# Redesigning an Antibody Fv against an NTF2 Fold Domain

## The starting design and how it sits

The target is an NTF2 fold domain-containing protein from Enterobacteriaceae, and the sequence used may be one domain of it. The binder is an antibody Fv. Every structure and every effect on binding described here is computed by a structure prediction model; none is measured.

Target sequence: MDFLVNSREMALELSYVYVKYIYGKEKAEFQKPYSITDDNAYWKIEGKKPETLGGNFTILIAKKDGQVLNVIHTK

Starting design, heavy and light chains: VH: QVQLVQSGAEVKETGESLNISCKVSGNSFTDYFISWVRQMPGNGLEWMGRIYPENSLTNYRPSFQGHVTISADKSTSTAYLQWRSLKASDTAMYYCARSDKYDKEIGESYISFAIWGQGTMVTVSS VL: EIVMTQSPLTLPVTPGAPASISCRSSQSLLLNDEDNFLDWYLQKPGQSPQLLIYLASIRASGVPDRFSGSGSGTDFTLKISRVEAEDVGVYYCMQSLVGYDFGQGTRLEIK

This is the structural model for those sequences.
């Protein structure tokens, strides 16, 4: 099966773009470095939890075509 | 108060094109996802896809990708579901529903479908 | 896609009696050991669906407290402590973690 988003590096770059335009550039930058998990058919990317109050994003990106399967920000 | 008002019922023939609409009243169109949900006669609910109108980011259930197009017009606060060529199996009730990008930090915004349109019945005859 | 399986598919209930509906998912809906992305909806006859419960257990605004949700991971339950005539309709669970998938529905009927 051919996947468009077939590397961790591509998934991480794509996640930054999505988070920036959904939650804003400040959150996208502030929560670096991102962590990434390979969940078979999709990548799970998480922002770094801040040391202070606040939460982080989680974004699920389909490997096949790069679609945003979910985007969530918790505290 | 936010409302989703859908276009009226449609009676069409196979092979015809169709564009149905979902107009969001109020001041919150671009910051929310709009989904389309199909309900075939006598059957359950099926999510078709969604759009984030601010940037036109779209997601489709794989079975609908290539068969329908979801779009939005920010100037009219309206989302659309479009077919280039209708099939008899497209006969169904179609709902639009609004959800938020989930951000528990900022408040009670949730990705659940809290607000639904009234539905648009589409009947396709051969 | 996540398969959502409801039981029972038809639930006849005497007015005033409790009701319970099960929903099982083919994958865990628990994200980061925090929240379960499972909703419950009611579609009354001739109406649009309405949200009852989100995040597995939180009642939506305006939903009577006789409705409650519970469960985690792959097993979830909707309970109605005392069924009223207005509760008639089809109940759907829906996962909201990876796209959206509805269960096949449970038709609640007054007998």
């Amino acid at each position: 099966m051919d996947f468009l988003v077939n590397s961790r590096e591509m998934a991480l770059e794509l996640s930054y773009v999505y988070v920036k335009y959904i939650y804003g550039k400040e959150k996208a930058e502030f929560q670096k470095p991102y962590s990434i998990t390979d969940d078979n058919a999709y990548w799970k990317i998480e922002g770094k939890k801040p040391e202070t109050l606040g939460g982080n994003f989680t974004i699920l990106i389909a490997k096949k075509d790069g679609q945003v399967l979910n985007v969530i920000h918790t505290k | 108060q936010v409302q989703l008002v859908q276009s009226g019922a449609e009676v069409k023939e196979t092979g015809e094109s169709l564009n149905i609409s979902c107009k969001v009243s109020g001041n919150s169109f671009t910051d929310y996802f709009i989904s389309w949900v199909r309900q075939m006669p006598g059957n359950g609910l099926e999510w078709m896809g969604r759009i984030y109108p601010e940037n036109s980011l779209t997601n489709y259930r794989p079975s609908f990708q290539g068969h329908v197009t979801i779009s939005a017009d920010k100037s009219t606060s309206t989302a659309y579901l479009q077919w280039r060529s209708l099939k008899a199996s497209d006969t169904a009730m179609y709902y639009c529903a609004r959800s938020d990008k989930y951000d528990k930090e900022i408040g009670e915004s949730y990705i659940s479908f809290a607000i639904w349109g009234q539905g648009t019945m589409v009947t396709v005859s051969s | 896609e996540i398969v959502m399986t409801q039981s029972p598919l038809t639930l006849p209930v005497t007015p005033g009696a409790p009701a319970s509906i099960s929903c099982r998912s083919s994958q865990s809906l628990l994200l980061n050991d925090e929240d379960n992305f499972l909703d419950w909806y009611l579609q009354k006859p001739g109406q649009s669906p309405q949200l009852l419960i989100y995040l597995a257990s939180i009642r939506a605004s305006g939903v009577p407290d006789r409705f409650s949700g519970s469960g985690s991971g792959t097993d979830f339950t909707l309970k109605i402590s005392r069924v009223e005539a207005e509760d008639v309709g089809v109940y759907y669970c829906m996962q909201s973690l990876v796209g959206y998938d509805f269960g096949q529905g449970t038709r609640l009927e007054i007998k």

Residues are numbered sequentially along each chain as shown, not by an antibody numbering scheme.

The heavy chain covers target helix residues Y18, I22, Y23 and K27, together with the stretch from Q67 to T74. In CDR-H1, F33 packs against target V71. In CDR-H2, L57 rests on target Y18 and V68, while the side chains of R50 and N59 hydrogen-bond to the backbone of V68. In CDR-H3, K101 lies against target I22 and Y23, D103 and E105 form salt bridges with target K27, and Y102 and K104 pair backbone to backbone with target H73.

The light chain covers the neighbouring strands. In CDR-L1, L31 packs on target T58, N32 hydrogen-bonds to K44, E46 and T58, E34 pairs with K49, and F37 packs on I72. In CDR-L3, L97 fills space beside target L60, V98 sits against Y42 and L69, and the backbones of S96, L97 and G99 hydrogen-bond to the target strand.

## Trial 1: light G99L

Light G99L gives G99, at the end of CDR-L3, a greasy side chain. The replacement ranks higher than the starting design and becomes the best design so far. Glycine offers target L69 only a backbone-to-backbone hydrogen bond. Leucine keeps that bond and also packs on the L69 side chain, and this added hydrophobic contact probably accounts for the gain.

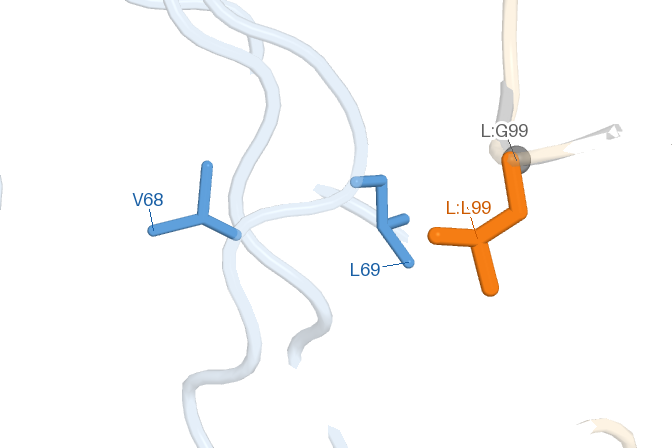
Light G99L beside target V68 and L69, with the old side chain in gray, the new one in orange and the target's residues in blue. Throughout, dashed lines are the polar contacts of just the one model drawn; only those that persist from model to model count as bonds in the text.

## Trial 2: heavy K104S with light L97G

This trial pairs heavy K104S in CDR-H3 with light L97G in CDR-L3. Together they rank lower, so the best design so far stays as it was. K104 had a backbone pairing with target H73 and lay against T74; S104 only grazes H73. G97 keeps its backbone hydrogen bond to target N70 but has no side chain to cover L60. Lost hydrophobic cover at L60 may contribute, though the trial cannot separate the two replacements.

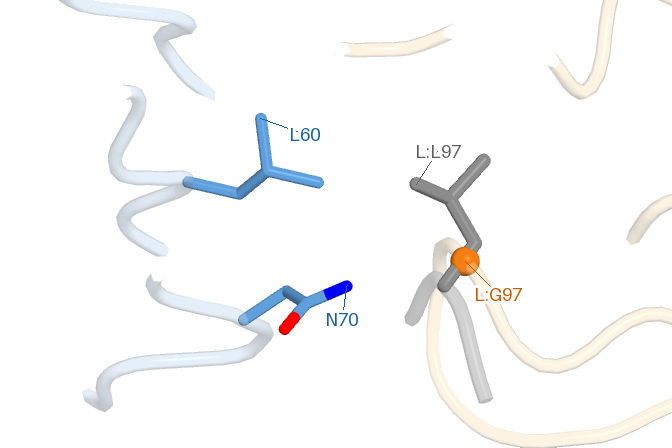
Light L97G beside target L60 and N70.

## Trial 3: heavy L57Y with heavy K101Y

Heavy L57Y in CDR-H2 is combined with heavy K101Y in CDR-H3. The pair is predicted to bind worse than the best design so far, which is retained. L57 had packed on target Y18 and V68; Y57 turns up against I22 instead. K101 had lain along I22 and Y23, whereas Y101 finds no lasting partner. The binder also shifts on the target, and heavy N59 loses its bond to the V68 backbone. The bulkier, more polar tyrosine may fit the L57 site poorly, but the shift blurs any single cause.

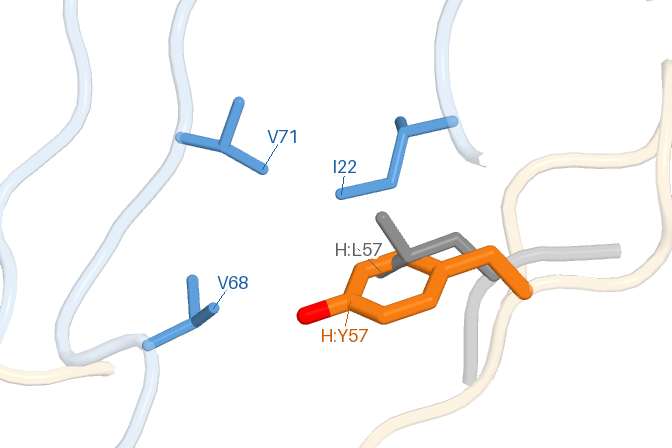
Heavy L57Y, with the old binder laid onto the new pose, near target I22, V68 and V71.

## Trial 4: heavy Y102W

Heavy Y102W exchanges one large aromatic residue for another in CDR-H3. Predicted affinity stays about level, and the replacement is not carried forward. Y102 had packed on target I72 and paired through its backbone with H73. W102 holds neither contact steadily, and heavy L57 loses its touch on Y18. These losses do not explain why the ranking hardly moves.

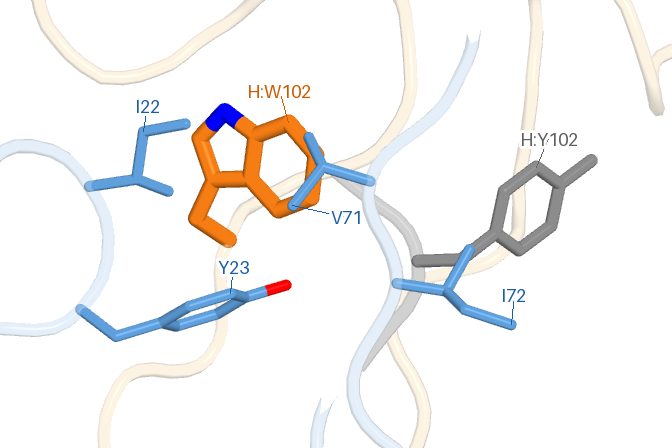
Heavy Y102W, with the old binder laid onto the new pose, near target I22, Y23, V71 and I72.

## Trial 5: heavy E105D

Heavy E105D keeps the negative charge in CDR-H3 but shortens the side chain. In silico it performs about as well as the best design so far, which remains in place. E105 had formed a salt bridge with target K27 and packed on H73; D105 does neither reliably, perhaps because it is shorter. The level result suggests that these contacts count for little in this version of the binder.

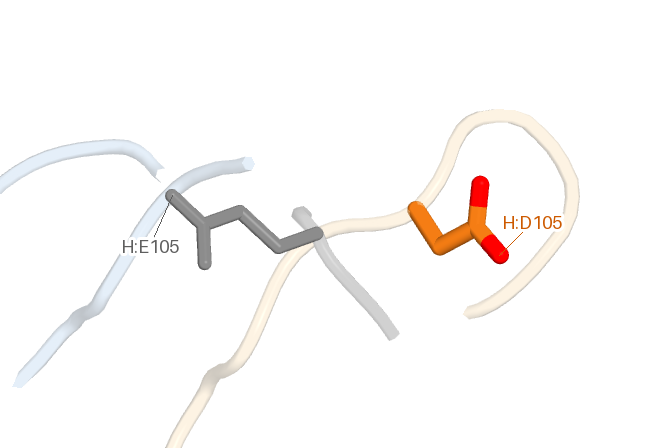
Heavy E105D, with the old binder laid onto the new pose; no target residue is close enough to be drawn.

## Trial 6: heavy K104N with heavy E105I

Heavy K104N and heavy E105I change two adjacent CDR-H3 residues. The double replacement neither gains nor loses appreciably in predicted affinity, and the best design so far is kept. N104 gives up the backbone pairing with target H73 and the contact with T74. I105 cannot form a salt bridge with K27, having no charge, but still packs on H73. Heavy L57 and N59 also lose contacts in CDR-H2, so the contacts alone would not have foretold a level result.

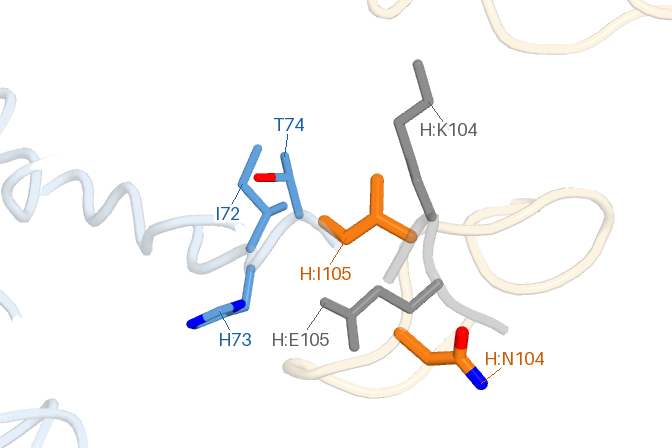
Heavy E105I and K104N, with the old binder laid onto the new pose, near target I72, H73 and T74.

## Trial 7: heavy D103T with light S96H

Heavy D103T in CDR-H3 is joined by light S96H in CDR-L3. The pair outperforms the best design so far in silico and replaces it. The contacts offer little explanation. In the design being modified, D103 no longer holds K27 and only brushes target Y23 and H73; T103 lightly meets H73. H96 keeps the backbone hydrogen bond to target N70 that S96 made. Which replacement helps, or whether both do, stays open.

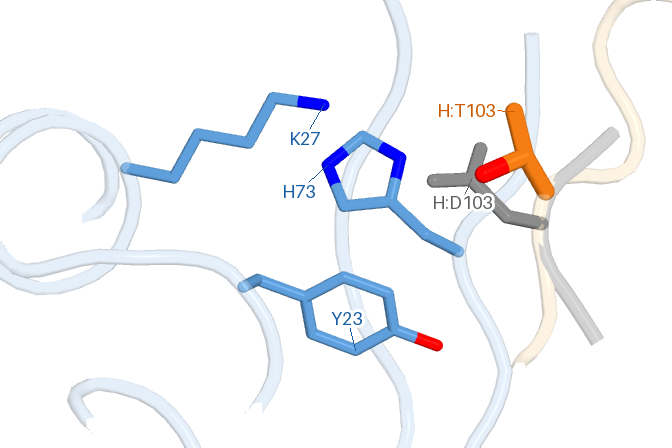
Heavy D103T near target Y23, K27 and H73.

## Trial 8: heavy Y102N with light H96F

Heavy Y102N removes an aromatic ring from CDR-H3, while light H96F adds one to CDR-L3. This combination is expected to hurt binding, and the best design so far stands. N102 keeps only a slight touch on target V71, and F96 loses the steady backbone bond to N70. The binder shifts: heavy I106 gains a contact with Y23, but heavy R50 loses its bond to the V68 backbone and light V98 leaves L69. Those wider losses fit the lower ranking without assigning blame to either replacement.

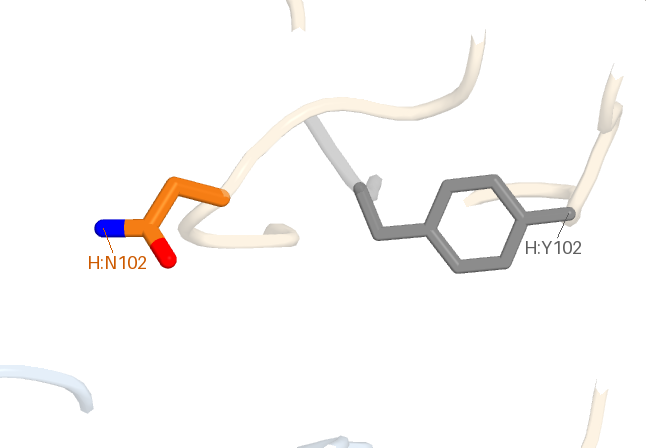
Heavy Y102N, with the old binder laid onto the new pose; no target residue is close enough to be drawn.

## Trial 9: heavy N55F with heavy L57M

Heavy N55F and heavy L57M both alter CDR-H2. Predicted affinity increases by a large margin, and this becomes the best design so far. N55 had no steady partner on the target; F55 packs on target Y21. M57 keeps the contact with V68 but gives up the one with Y18. The new aromatic contact at Y21 is a plausible source of the gain, although M57 arrives with it and may share in the effect.

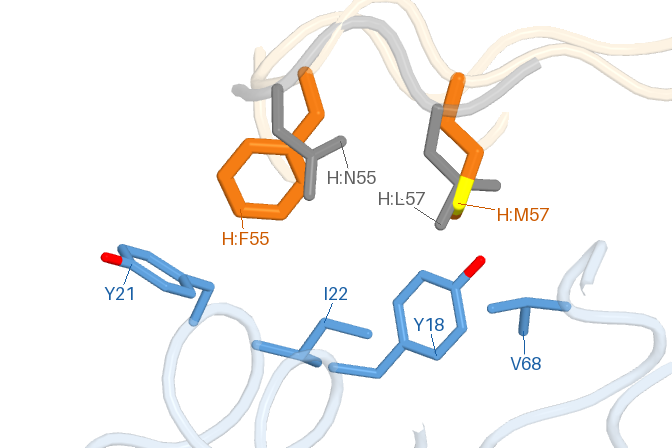
Heavy L57M and N55F near target Y18, Y21, I22 and V68.

## Trial 10: heavy R50V with light L97I

Heavy R50V in CDR-H2 comes with light L97I in CDR-L3. The pair ranks far lower, leaving the best design so far unchanged. R50 had hydrogen-bonded through its side chain to the backbones of target V68 and L69; valine cannot make such bonds, which is a likely part of the loss. I97 retains its backbone bond to N70 but no longer packs on L60, despite being as hydrophobic as leucine. The share of each replacement is unknown.

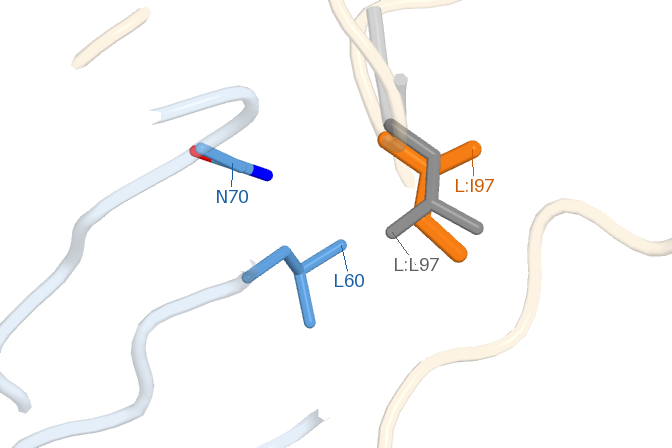
Light L97I beside target L60 and N70.

## Trial 11: heavy T58R with light F37L

Heavy T58R adds a long, charged side chain to CDR-H2, and light F37L trims an aromatic one in CDR-L1. Together they are predicted to bind better, and they are carried forward in the best design so far. The edited sites do not show why: R58, like T58, only skims target Q67, and L37 gives up the packing of F37 on I72. Elsewhere, heavy K101 packs on Y23 and gains backbone hydrogen bonds to Y23 and H73, which may be where the benefit arises.

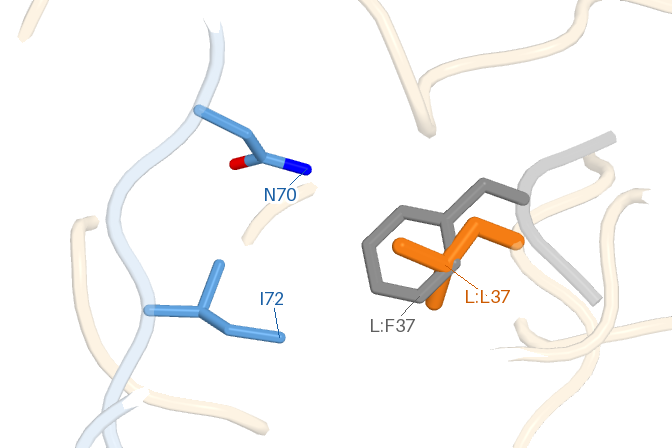
Light F37L near target N70 and I72.

## Trial 12: heavy F55N with light H96S

Heavy F55N and light H96S restore the starting residues at two positions. The result underperforms the best design so far in silico by a wide margin and is dropped. F55 had packed on target Y21 and I22; polar N55 holds neither. S96 keeps the same backbone bond to N70 as H96. The binder also shifts, and heavy K101 loses contacts with I22 and Y23. Loss of the aromatic ring at position 55 is the likelier cause, though H96S is not tested separately.

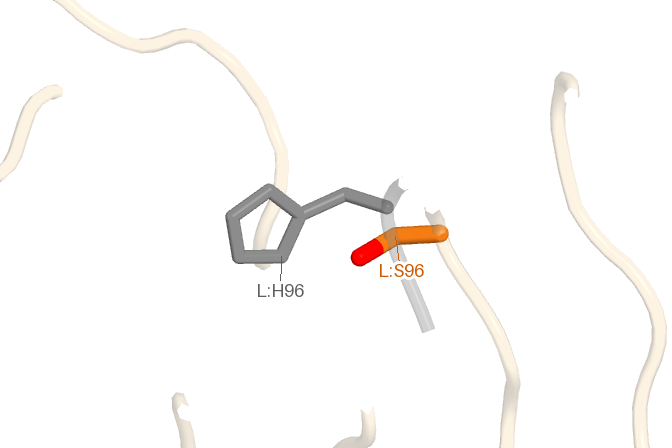
Light H96S; no target residue is close enough to be drawn.

## Trial 13: heavy Y52D with heavy N59G

Heavy Y52D and heavy N59G fall in CDR-H2. Predicted affinity decreases greatly, and the best design so far is retained. Y52 had packed on target I22, a contact that charged D52 does not make. N59 had hydrogen-bonded to the Q67 side chain and the V68 backbone; G59, without a side chain, can do neither. The binder shifts, and heavy F33, M57 and K101 each lose packing. Both replacements remove contacts, so the damage cannot be divided between them.

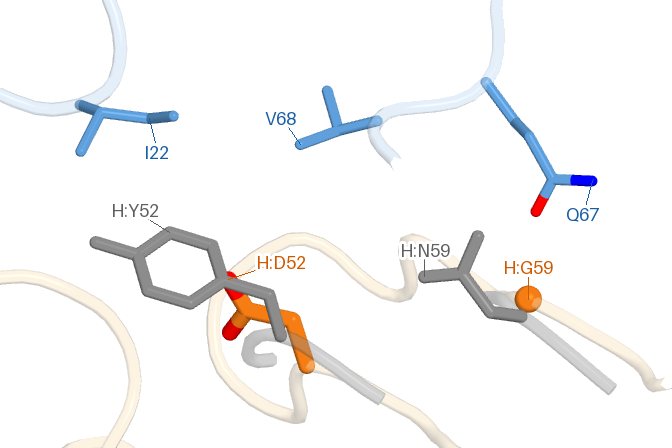
Heavy N59G and Y52D near target I22, Q67 and V68.

## Trial 14: heavy E105D with light L31A

Heavy E105D returns, now alongside light L31A in CDR-L1. The pair is expected to hurt binding badly, so the best design so far remains. In this version E105 packs on target K75, which D105 merely grazes. L31 had packed on T58 and I72; the small A31 only brushes I72. Light N32 also loses its bond to K44, and light E34 its salt bridge with K49. Reduced hydrophobic cover at L31 may matter, but this trial does not isolate it.

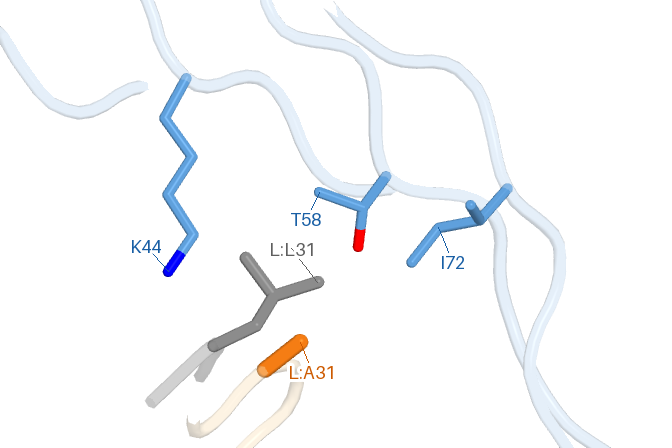
Light L31A near target K44, T58 and I72.

## Trial 15: light L31V

Light L31V is tested by itself. It ranks far lower than the best design so far, which is kept. V31 still packs on target I72 but no longer on T58, and neighbouring N32 loses its hydrogen bond to K44. Valine is hydrophobic yet smaller than leucine, so size as well as greasiness appears to matter here.

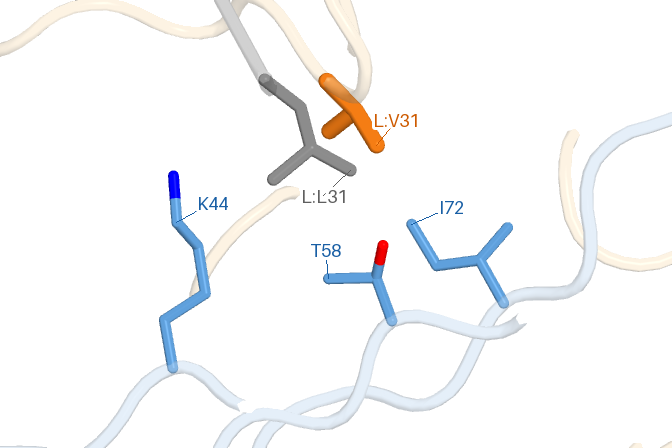
Light L31V near target K44, T58 and I72.

## Trial 16: heavy Y52P with heavy Y102N

Heavy Y52P in CDR-H2 accompanies heavy Y102N in CDR-H3. They are predicted to bind much worse together, and neither is carried forward. P52 loses the packing of Y52 on target I22. Y102 had packed on Y23 and H73, while N102 barely reaches Y23. Two aromatic contacts vanish at once, a probable reason for the fall, but their separate weights cannot be read from this trial.

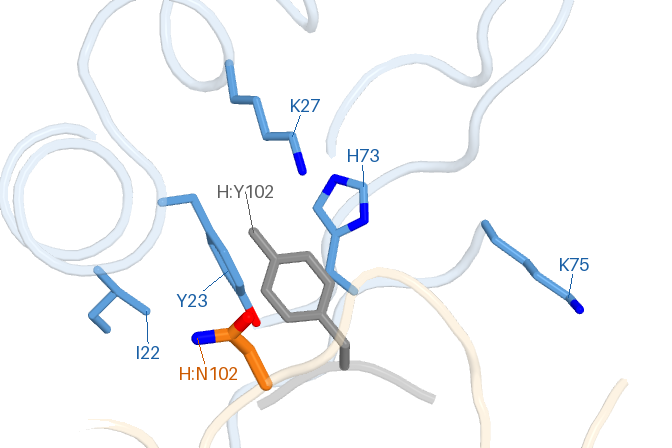
Heavy Y102N near target I22, Y23, K27, H73 and K75.

## Trial 17: heavy F55D with heavy E105D

Heavy F55D and heavy E105D put aspartate in CDR-H2 and CDR-H3. The pair ranks far lower, and the best design so far stands. D55 loses the packing of F55 on target Y21 and I22, and D105 loses that of E105 on K75. The binder shifts as well, costing heavy F33 and K101 contacts. A charged group is a poor substitute for an aromatic ring beside Y21 and I22, which probably contributes.

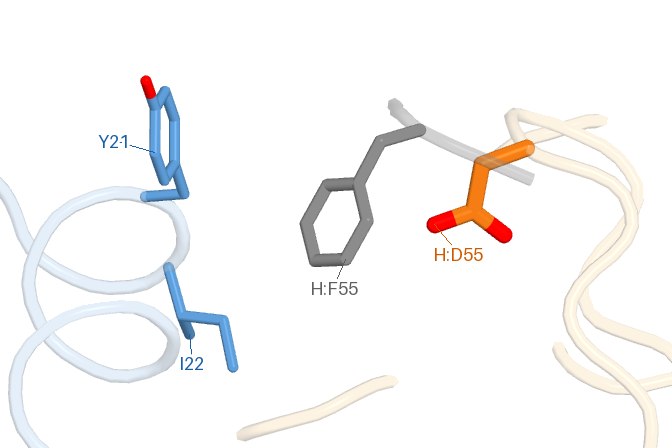
Heavy F55D near target Y21 and I22.

## The final design

The overall best is the design from trial 11, predicted to bind far better than the start. It carries heavy N55F, L57M, T58R and D103T, and light F37L, S96H and G99L.

Final design, heavy and light chains: VH: QVQLVQSGAEVKETGESLNISCKVSGNSFTDYFISWVRQMPGNGLEWMGRIYPEFSMRNYRPSFQGHVTISADKSTSTAYLQWRSLKASDTAMYYCARSDKYTKEIGESYISFAIWGQGTMVTVSS VL: EIVMTQSPLTLPVTPGAPASISCRSSQSLLLNDEDNLLDWYLQKPGQSPQLLIYLASIRASGVPDRFSGSGSGTDFTLKISRVEAEDVGVYYCMQHLVLYDFGQGTRLEIK

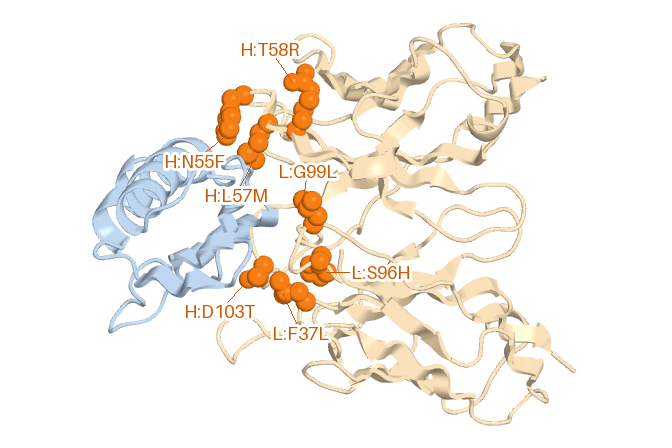
The whole final complex, with the target in pale blue, the binder in pale orange, and the side chains that differ from the start as orange spheres.

## What this target wants from a binder

The predictions favor aromatic side chains over the target's helix. Heavy F55 meets Y21 and I22, and heavy Y52 meets I22. Asparagine or aspartate at 55, and aspartate or proline at 52, accompany large losses, though always with a second replacement. Beside them, a hydrophobic residue at heavy 57 should reach V68; methionine serves in the final design.

Polar side chains suit the exposed backbone at V68. Heavy R50 and N59 both bond there, and the trials that remove either one fare far worse, again in pairs.

On the light chain, leucine at 31 has the clearest support: valine alone is costly, and alanine fares badly in a pair. Leucine at 99 is also supported by a trial of its own. Leucine at 97 covers L60, which glycine and isoleucine fail to do in losing pairs.

CDR-H3 calls for more caution. Y102 tolerates tryptophan in an early version, while asparagine appears only in losing pairs. E105D is neutral alone early on, but its effect in the final design is not isolated. The benefits of T103, H96, R58 and L37 also remain unassigned. Overall, the predictions favor keeping well-filled hydrophobic contacts and backbone-directed hydrogen bonds, and avoiding small, polar or charged replacements where a side chain already packs on the target.